Q: The target is a dual specificity phosphatase catalytic domain-containing protein from Chitinophaga.

Target sequence: MIQVFENLYVGTNTDCQQVTAGFATIHACKEPCHRQAVGYKGNLKASHPSYLMHLHGDRHLYLNMVDMDQELSPQYIHPIMERSMLFIERHIHDKKVLVHCNWGISRSPSIALLYMARKKALGNATYDMARNDFNAIYAAYTPGRGISGYMERYWANLLAI

Starting minibinder sequence: SIFKKYRGITDPIELEQFFQEEQRKFQPKEFKLYMKARKKGYKIIEIFKNKDFQKELEKLRNQ

Modelled complex:
Amino acid sequence: MIQVFENLYVGTNTDCQQVTAGFATIHACKEPCHRQAVGYKGNLKASHPSYLMHLHGDRHLYLNMVDMDQELSPQYIHPIMERSMLFIERHIHDKKVLVHCNWGISRSPSIALLYMARKKALGNATYDMARNDFNAIYAAYTPGRGISGYMERYWANLLAI
Amino acid sequence: SIFKKYRGITDPIELEQFFQEEQRKFQPKEFKLYMKARKKGYKIIEIFKNKDFQKELEKLRNQ
Repeated sequence: MIQVFENLYVGTNTDCQQVTAGFATIHACKEPCHRQAVGYKGNLKASHPSYLMHLHGDRHLYLNMVDMDQELSPQYIHPIMERSMLFIERHIHDKKVLVHCNWGISRSPSIALLYMARKKALGNATYDMARNDFNAIYAAYTPGRGISGYMERYWANLLAI
Repeated sequence: SIFKKYRGITDPIELEQFFQEEQRKFQPKEFKLYMKARKKGYKIIEIFKNKDFQKELEKLRNQ
């Protein structure tokens, strides 16, 4: 895992398995984490209470996120991003926070980038400005077209959530 | 083989989800091969449907 901000880390599936009791973790991947935590086969229906996300205890937030090239619906992804920001803020002052996805290149770094931009740790006038500053800290950042397009299009809203 | 399974998937969203799950399962050498194409700007669907990529991936898996 790589530290990107005070108490904030970005990582992969391997890092998810190596965290200690001093961590709170966002699992930014439908497979395998959200599926295993909720316990379903196939796809959840929109009416399911854990459709977008599942909070397990205080320290584990499981997100139903796939790194799609297709454009993400704001009705789907806005609640996920908003809850992720609240989760990080809830824990960052007295715990280490890991945000991970499968490869640590798209979903989890995008969440960390947004938190840092909201804290003014990155230039935040545009997504591109924040992305450029974030790449200097996290060179592996290679966001999928779905999440990067969403973040660019809704940037002002994302800073205000 | 994964290439036989995707022939039956006609919904573009379902097909992309299938390829994302297959990409999640890649070994490091397979992921490096995949990322070379992604950094050139190819979409995941274009990469998985490319015959040269399919051949290279199968070579890595048959070692």

The structures and the effects of each sequence change are computed, not measured.

Is binding gained or reduced with G8D/F31L in the binder?

A: Reduced, by prediction. The replacements put an acid in helix 1 and exchange an aromatic ring for a smaller leucine in helix 3. Neither this design nor the starting one can be placed reliably on the target, so contacts cannot explain the decline. The start remains the parent sequence.

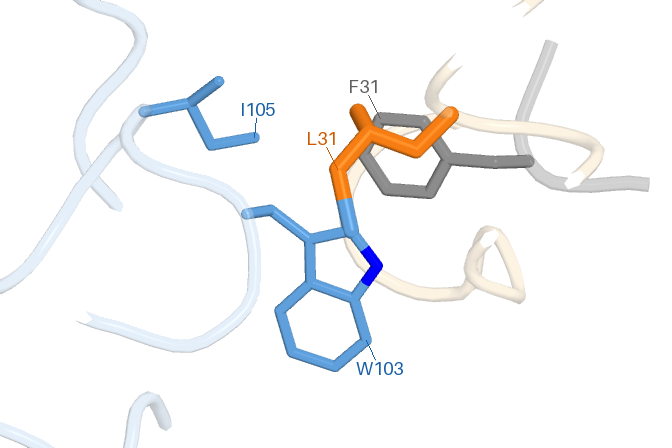
Binder F31L with target W103 and I105, showing the old side chain in gray, the new one in orange and target residues in blue. Dashes in these pictures mark polar contacts in a single prediction; the description keeps to bonds found in a majority of the models.

Q: Would you classify the effect of E16Y/F31W on binding as increased, decreased or unchanged?

A: Decreased, in the prediction. Tyrosine replaces an acid in helix 2, and tryptophan enlarges the ring in helix 3. The binder's placement is still uncertain, and neither replacement can be blamed individually. Both are dropped.

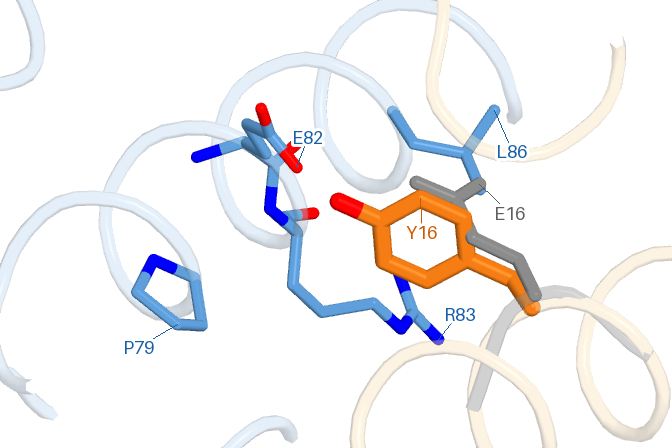
Binder E16Y with target P79, E82, R83 and L86, the old binder laid onto the new pose.

Q: What happens to binding if we go with Q23V?

A: Nothing really; predicted binding is roughly unchanged. The parent sequence has no dependable contacts to compare, while this design has a hydrogen bond from the backbone of V23, in helix 2, to target W103. That brings no clear advantage here, so Q23 stays.

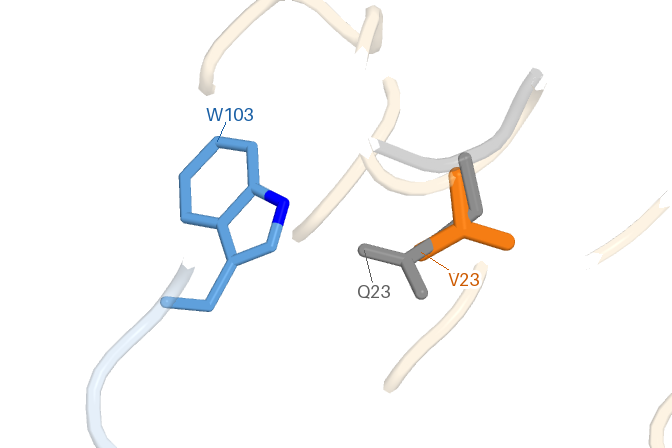
Binder Q23V with target W103.

Q: Could E21H weaken the interaction with the target?

A: Yes, it is predicted to weaken it. A negative glutamate in helix 2 becomes a mostly neutral histidine. Without a trustworthy bound arrangement for either version, the cause remains open, and E21 is retained.

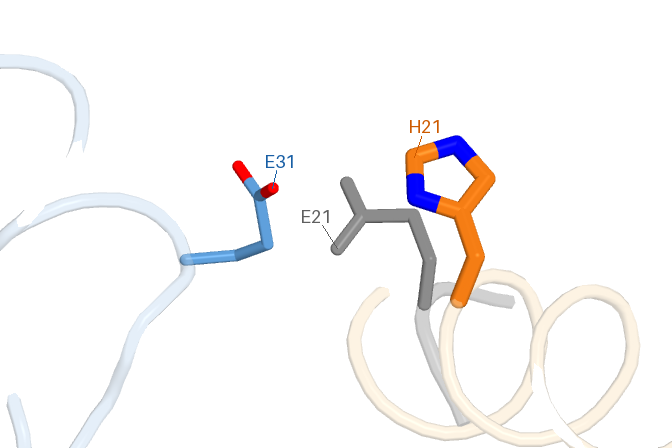
Binder E21H with target E31.

Q: Does the F26M/R38M design lose affinity for the target?

A: Yes, predicted affinity is lost. Flexible, nonpolar methionines replace an aromatic residue in a loop and a positive charge in helix 3. Again, there is no reliable interface to interpret, and the parent sequence stands.

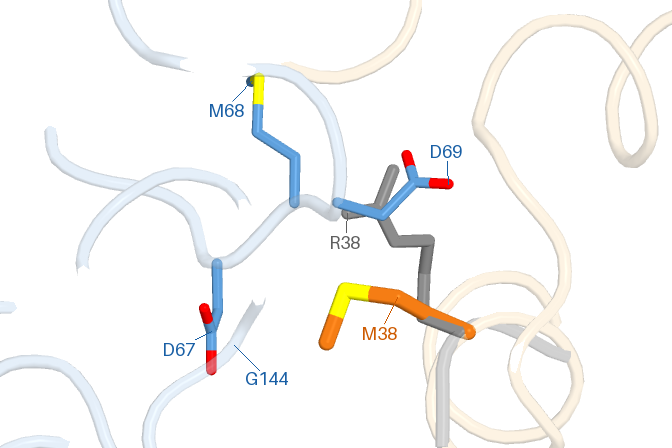
Binder R38M with target D67, M68, D69 and G144, the old binder laid onto the new pose.

Q: Assuming R7A/Q20A were built, would it beat the parent sequence at binding the target?

A: Most likely, yes, and by a large predicted margin. The binder now takes a well-defined position. A7, in helix 1, makes no consistent target contact, while A20, in helix 2, just grazes target V66, D67 and M68. A short side chain at 20 may let the helix approach that loop where glutamine would crowd it, though the effects of the two replacements cannot be separated. R7A/Q20A becomes the parent sequence.

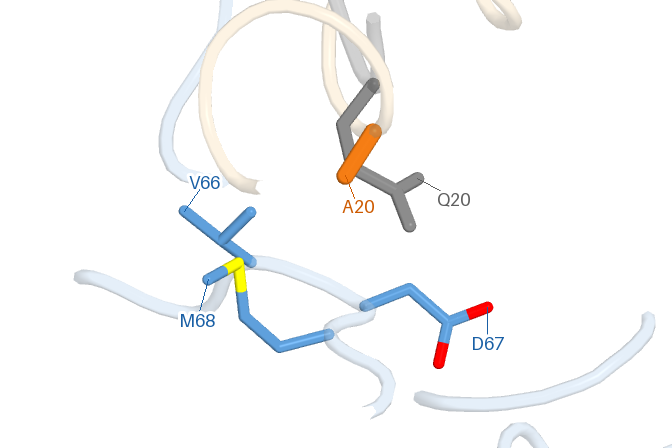
Binder Q20A with target V66, D67 and M68.

Q: Is binding gained or reduced with R38E?

A: Greatly reduced, by prediction. In the parent sequence, R38 reaches from helix 3 to form a salt bridge with target D69, despite lying near the positive target R145. With glutamate, the binder no longer has a dependable placement. Reversing the charge probably turns attraction to D69 into repulsion, outweighing any relief near R145. R38 stays.

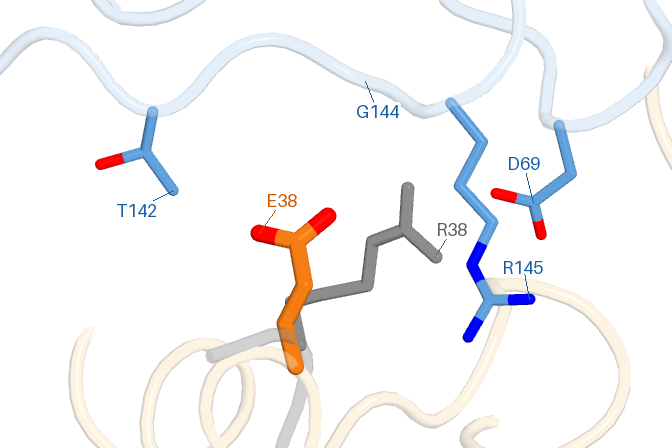
Binder R38E with target D69, T142, G144 and R145, the variant laid onto the parent's pose.

Q: How would you classify binding with R24D: increased, decreased or unchanged?

A: Increased, as modelled. Both residues at this helix 2 position rest against target E31 and N102, but aspartate adds a salt bridge to target R107 and a hydrogen bond from its backbone to N102. Nearby, binder E21 shifts its packing from target E31 to K30 and gains salt bridges with target K30 and R35.

There are costs: binder Q23 loses a hydrogen bond to target W103, and binder M35 loses contact with target T142. The better charge pairing plausibly outweighs them, and R24D joins the parent sequence.

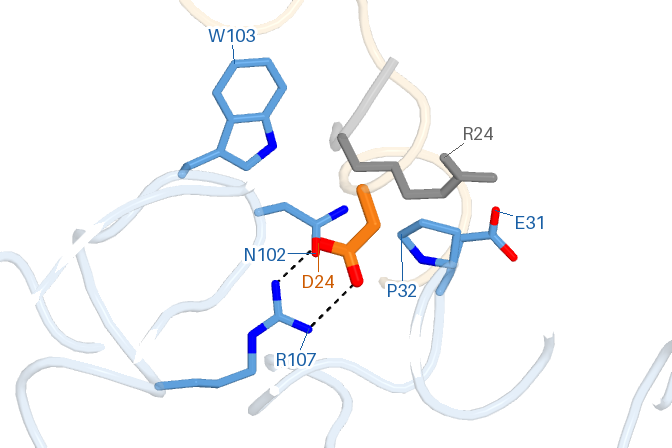
Binder R24D with target E31, P32, N102, W103 and R107.

Q: What happens to binding with F31I/I44F?

A: Predicted binding gets much weaker. Binder F31 lies against target W103 and I105, whereas isoleucine reaches only W103. In helix 4, F44 keeps the packing that I44 has with target M68 and D69, along with its backbone hydrogen bond to D69.

Elsewhere, binder R38 trades its salt bridge with target D69 for a hydrogen bond to the backbone of target T142. Binder Q17 loses its bond to target N43, and binder E21 leaves target V66, although binder A20 and M35 gain packing with target V66 and T142, respectively. The altered hydrophobic shapes may shift how the binder sits, but either replacement could be responsible. Neither is kept.

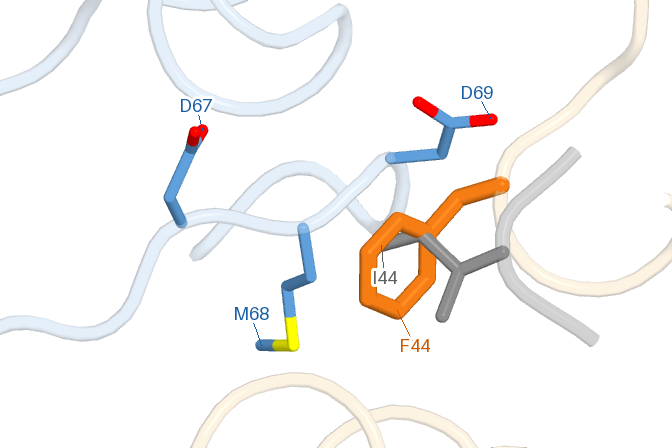
Binder I44F with target D67, M68 and D69.

Q: Could E16Y/I44Y weaken the interaction?

A: Yes, it is expected to. Binder E16 hydrogen-bonds to the backbone of target D69 and Q70. Tyrosine gives up those bonds and the packing against D69, bonding instead to the Q70 side chain. Y44 keeps the contacts of I44 and adds a hydrogen bond to the backbone of target D67.

Binder Q23 also gains bonds to D67, but binder I13, Q17 and E21 lose contacts with target Q70, N43 and V66, respectively. The bulky rings may disturb the seating of helix 2 more than the new bonds can repay. The pair is set aside.

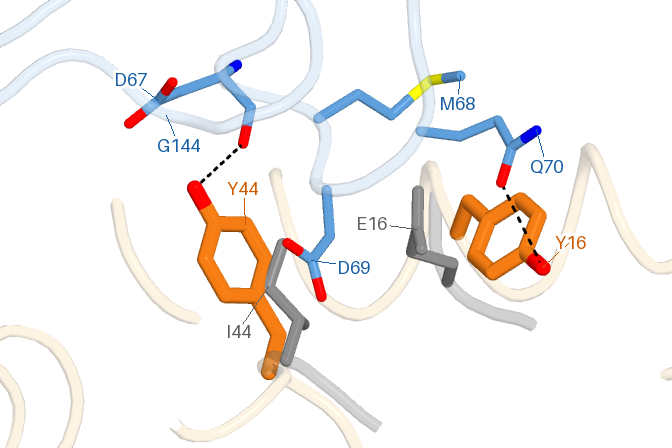
Binder E16Y/I44Y with target D67, M68, D69, Q70 and G144.

Q: Does Q23V, made in the current parent sequence, lose affinity for the target?

A: No, it gains predicted affinity. Glutamine and valine both hydrogen-bond to target W103 through their backbone, so the contacts do not explain the gain. A compact nonpolar side chain may suit the space beside that tryptophan. Since the same replacement makes little difference in the starting sequence, its benefit seems to depend on the R7A/Q20A/R24D background. Q23V is carried forward.

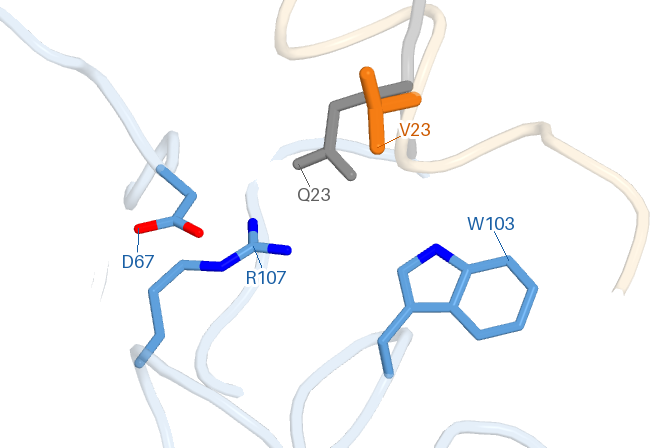
Binder Q23V with target D67, W103 and R107.

Q: If E16D were built, would it beat the parent sequence?

A: Probably not; they are predicted to be even. The shorter acid still packs against target M68 and D69, bonds to the backbone of target D69 and Q70, and sits near the like charge of D69. An added hydrogen bond to Q70 and closer packing of binder A20 against M68 bring no clear benefit. Either acid seems to serve, and E16 stays.

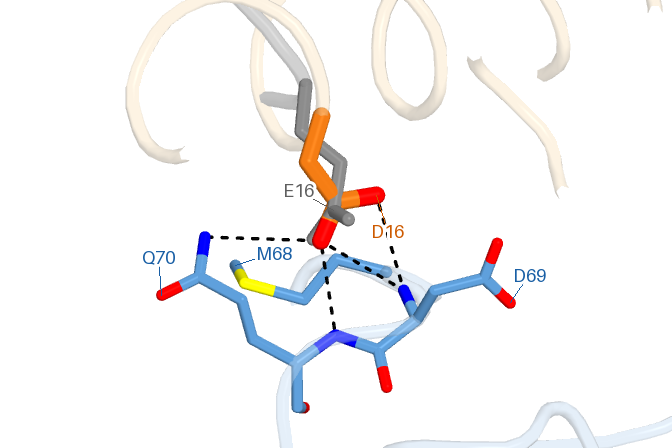
Binder E16D with target M68, D69 and Q70.

Q: Is binding gained or reduced with P28Y?

A: Neither; it is essentially unchanged in the prediction. Proline at this helix 3 position only brushes target W103, and so does tyrosine. The larger ring apparently finds no useful extra surface, so P28 remains.

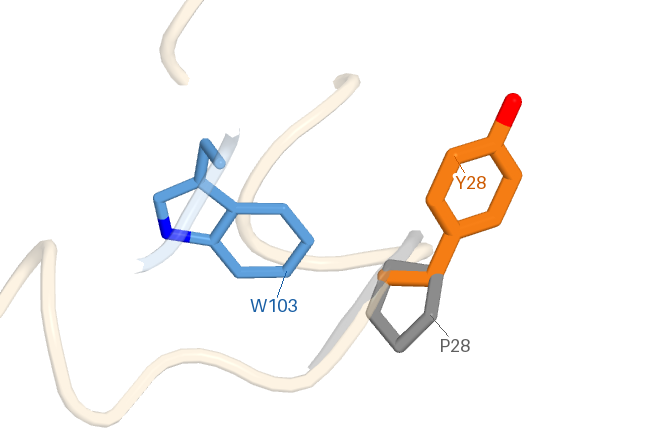
Binder P28Y with target W103.

Q: Would you class binding with K43Y as increased, decreased or unchanged?

A: About unchanged, as computed. This binder loop lysine lies against target R145, bringing two positive charges together. Tyrosine removes that pairing, keeps the contact and also touches target D69. These changes look helpful, and the contacts do not show why they yield no advantage. The parent sequence keeps K43.

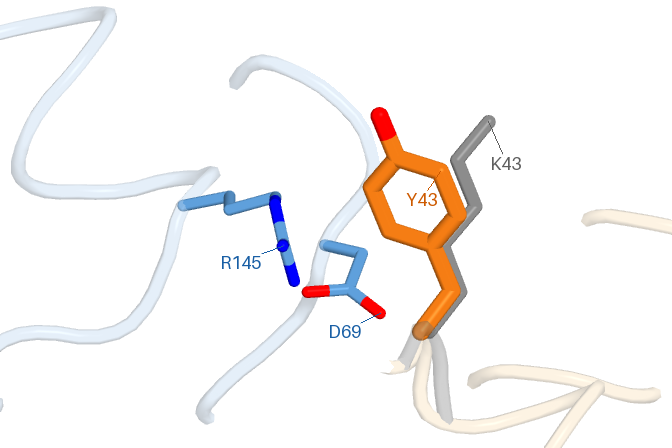
Binder K43Y with target D69 and R145.

Q: What happens to binding if we go with Q17L?

A: Very little, by prediction. Leucine preserves the packing of this helix 2 position against target V66 and M68 but cannot make glutamine's hydrogen bond to target N43. A more hydrophobic contact may compensate for the missing bond. Q17 is retained.

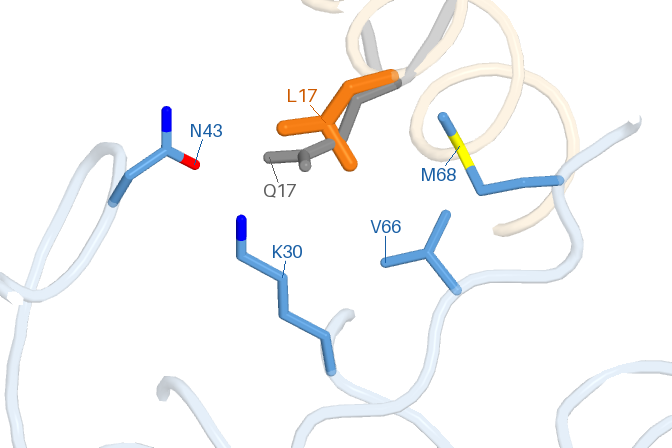
Binder Q17L with target K30, N43, V66 and M68.

Q: Could A37G weaken the interaction with the target?

A: Unlikely; predicted binding stays similar. Neither residue at this helix 3 position makes lasting contact with the target. Glycine generally makes helices less stable, but no clear cost appears here. The parent sequence is unchanged.

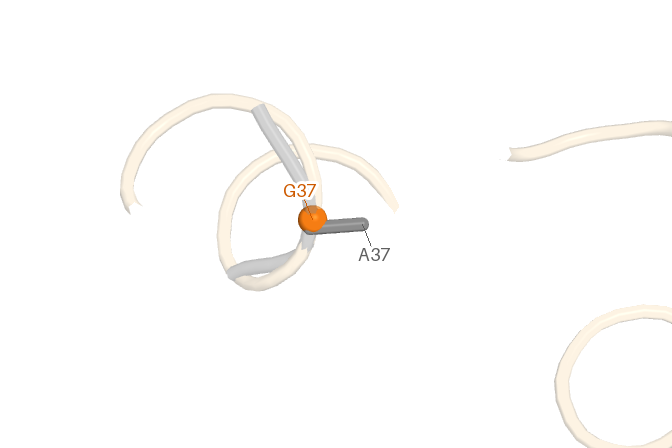
Binder A37G, with no target residue close enough to be drawn.

Q: Does the A20G/D24N design lose affinity?

A: Yes, modelled affinity is lost. Glycine at 20 still skims target V66 and D67 but no longer reaches M68. Asparagine at 24 keeps the packing against target E31 and N102 and hydrogen-bonds to target N102, R107 and the E31 backbone, but being neutral, it loses the salt bridge with R107.

Binder Q17 and E21 also come away from target V66, and Q17 loses its bond to target N43, while binder E21 and P28 gain packing with target E31 and W103, respectively. The missing charge, a more flexible helix 2, or both could explain the decline. Neither replacement is adopted.

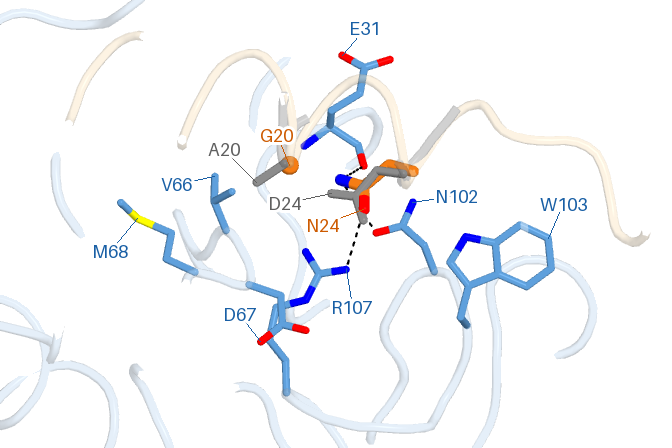
Binder A20G/D24N with target E31, V66, D67, M68, N102, W103 and R107.

Q: Which design is best overall?

A: R7A/Q20A/Q23V/R24D, which has a confidently modelled interface and is predicted to bind far better than the start.

Its sequence is: SIFKKYAGITDPIELEQFFAEEVDKFQPKEFKLYMKARKKGYKIIEIFKNKDFQKELEKLRNQ

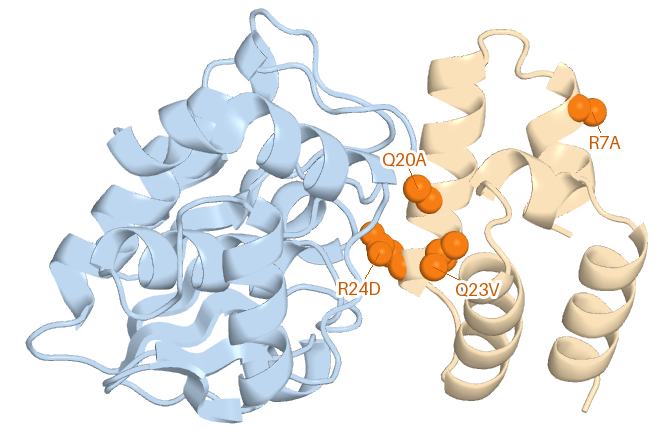
The whole final complex, with the target pale blue, the binder pale orange and the side chains that differ from the start as orange spheres.

Q: What does this target want from a binder?

A: The predictions favor acids along helix 2: aspartate at 24 for target R107, glutamate at 21 for target K30 and R35, and either acid at 16 for the backbone of target D69 and Q70. Between them, they favor valine at 23 beside target W103 and a small alanine at 20 against target V66 to M68, though the gain from A20 is seen only together with A7.

Beyond that helix, the favored design has a positive R38 paired with target D69, an aromatic F31 against target W103 and I105, and a branched, nonpolar I44 against target M68 and D69. Binder positions 17, 28, 37 and 43 each tolerate the replacement tried.

The predictions argue most directly against a negative charge at 38 and arginine at 24. With less certainty, because these replacements come in pairs, they also disfavor aromatic rings at 16 and 44, replacing F31, and combining glycine at 20 with a neutral residue at 24.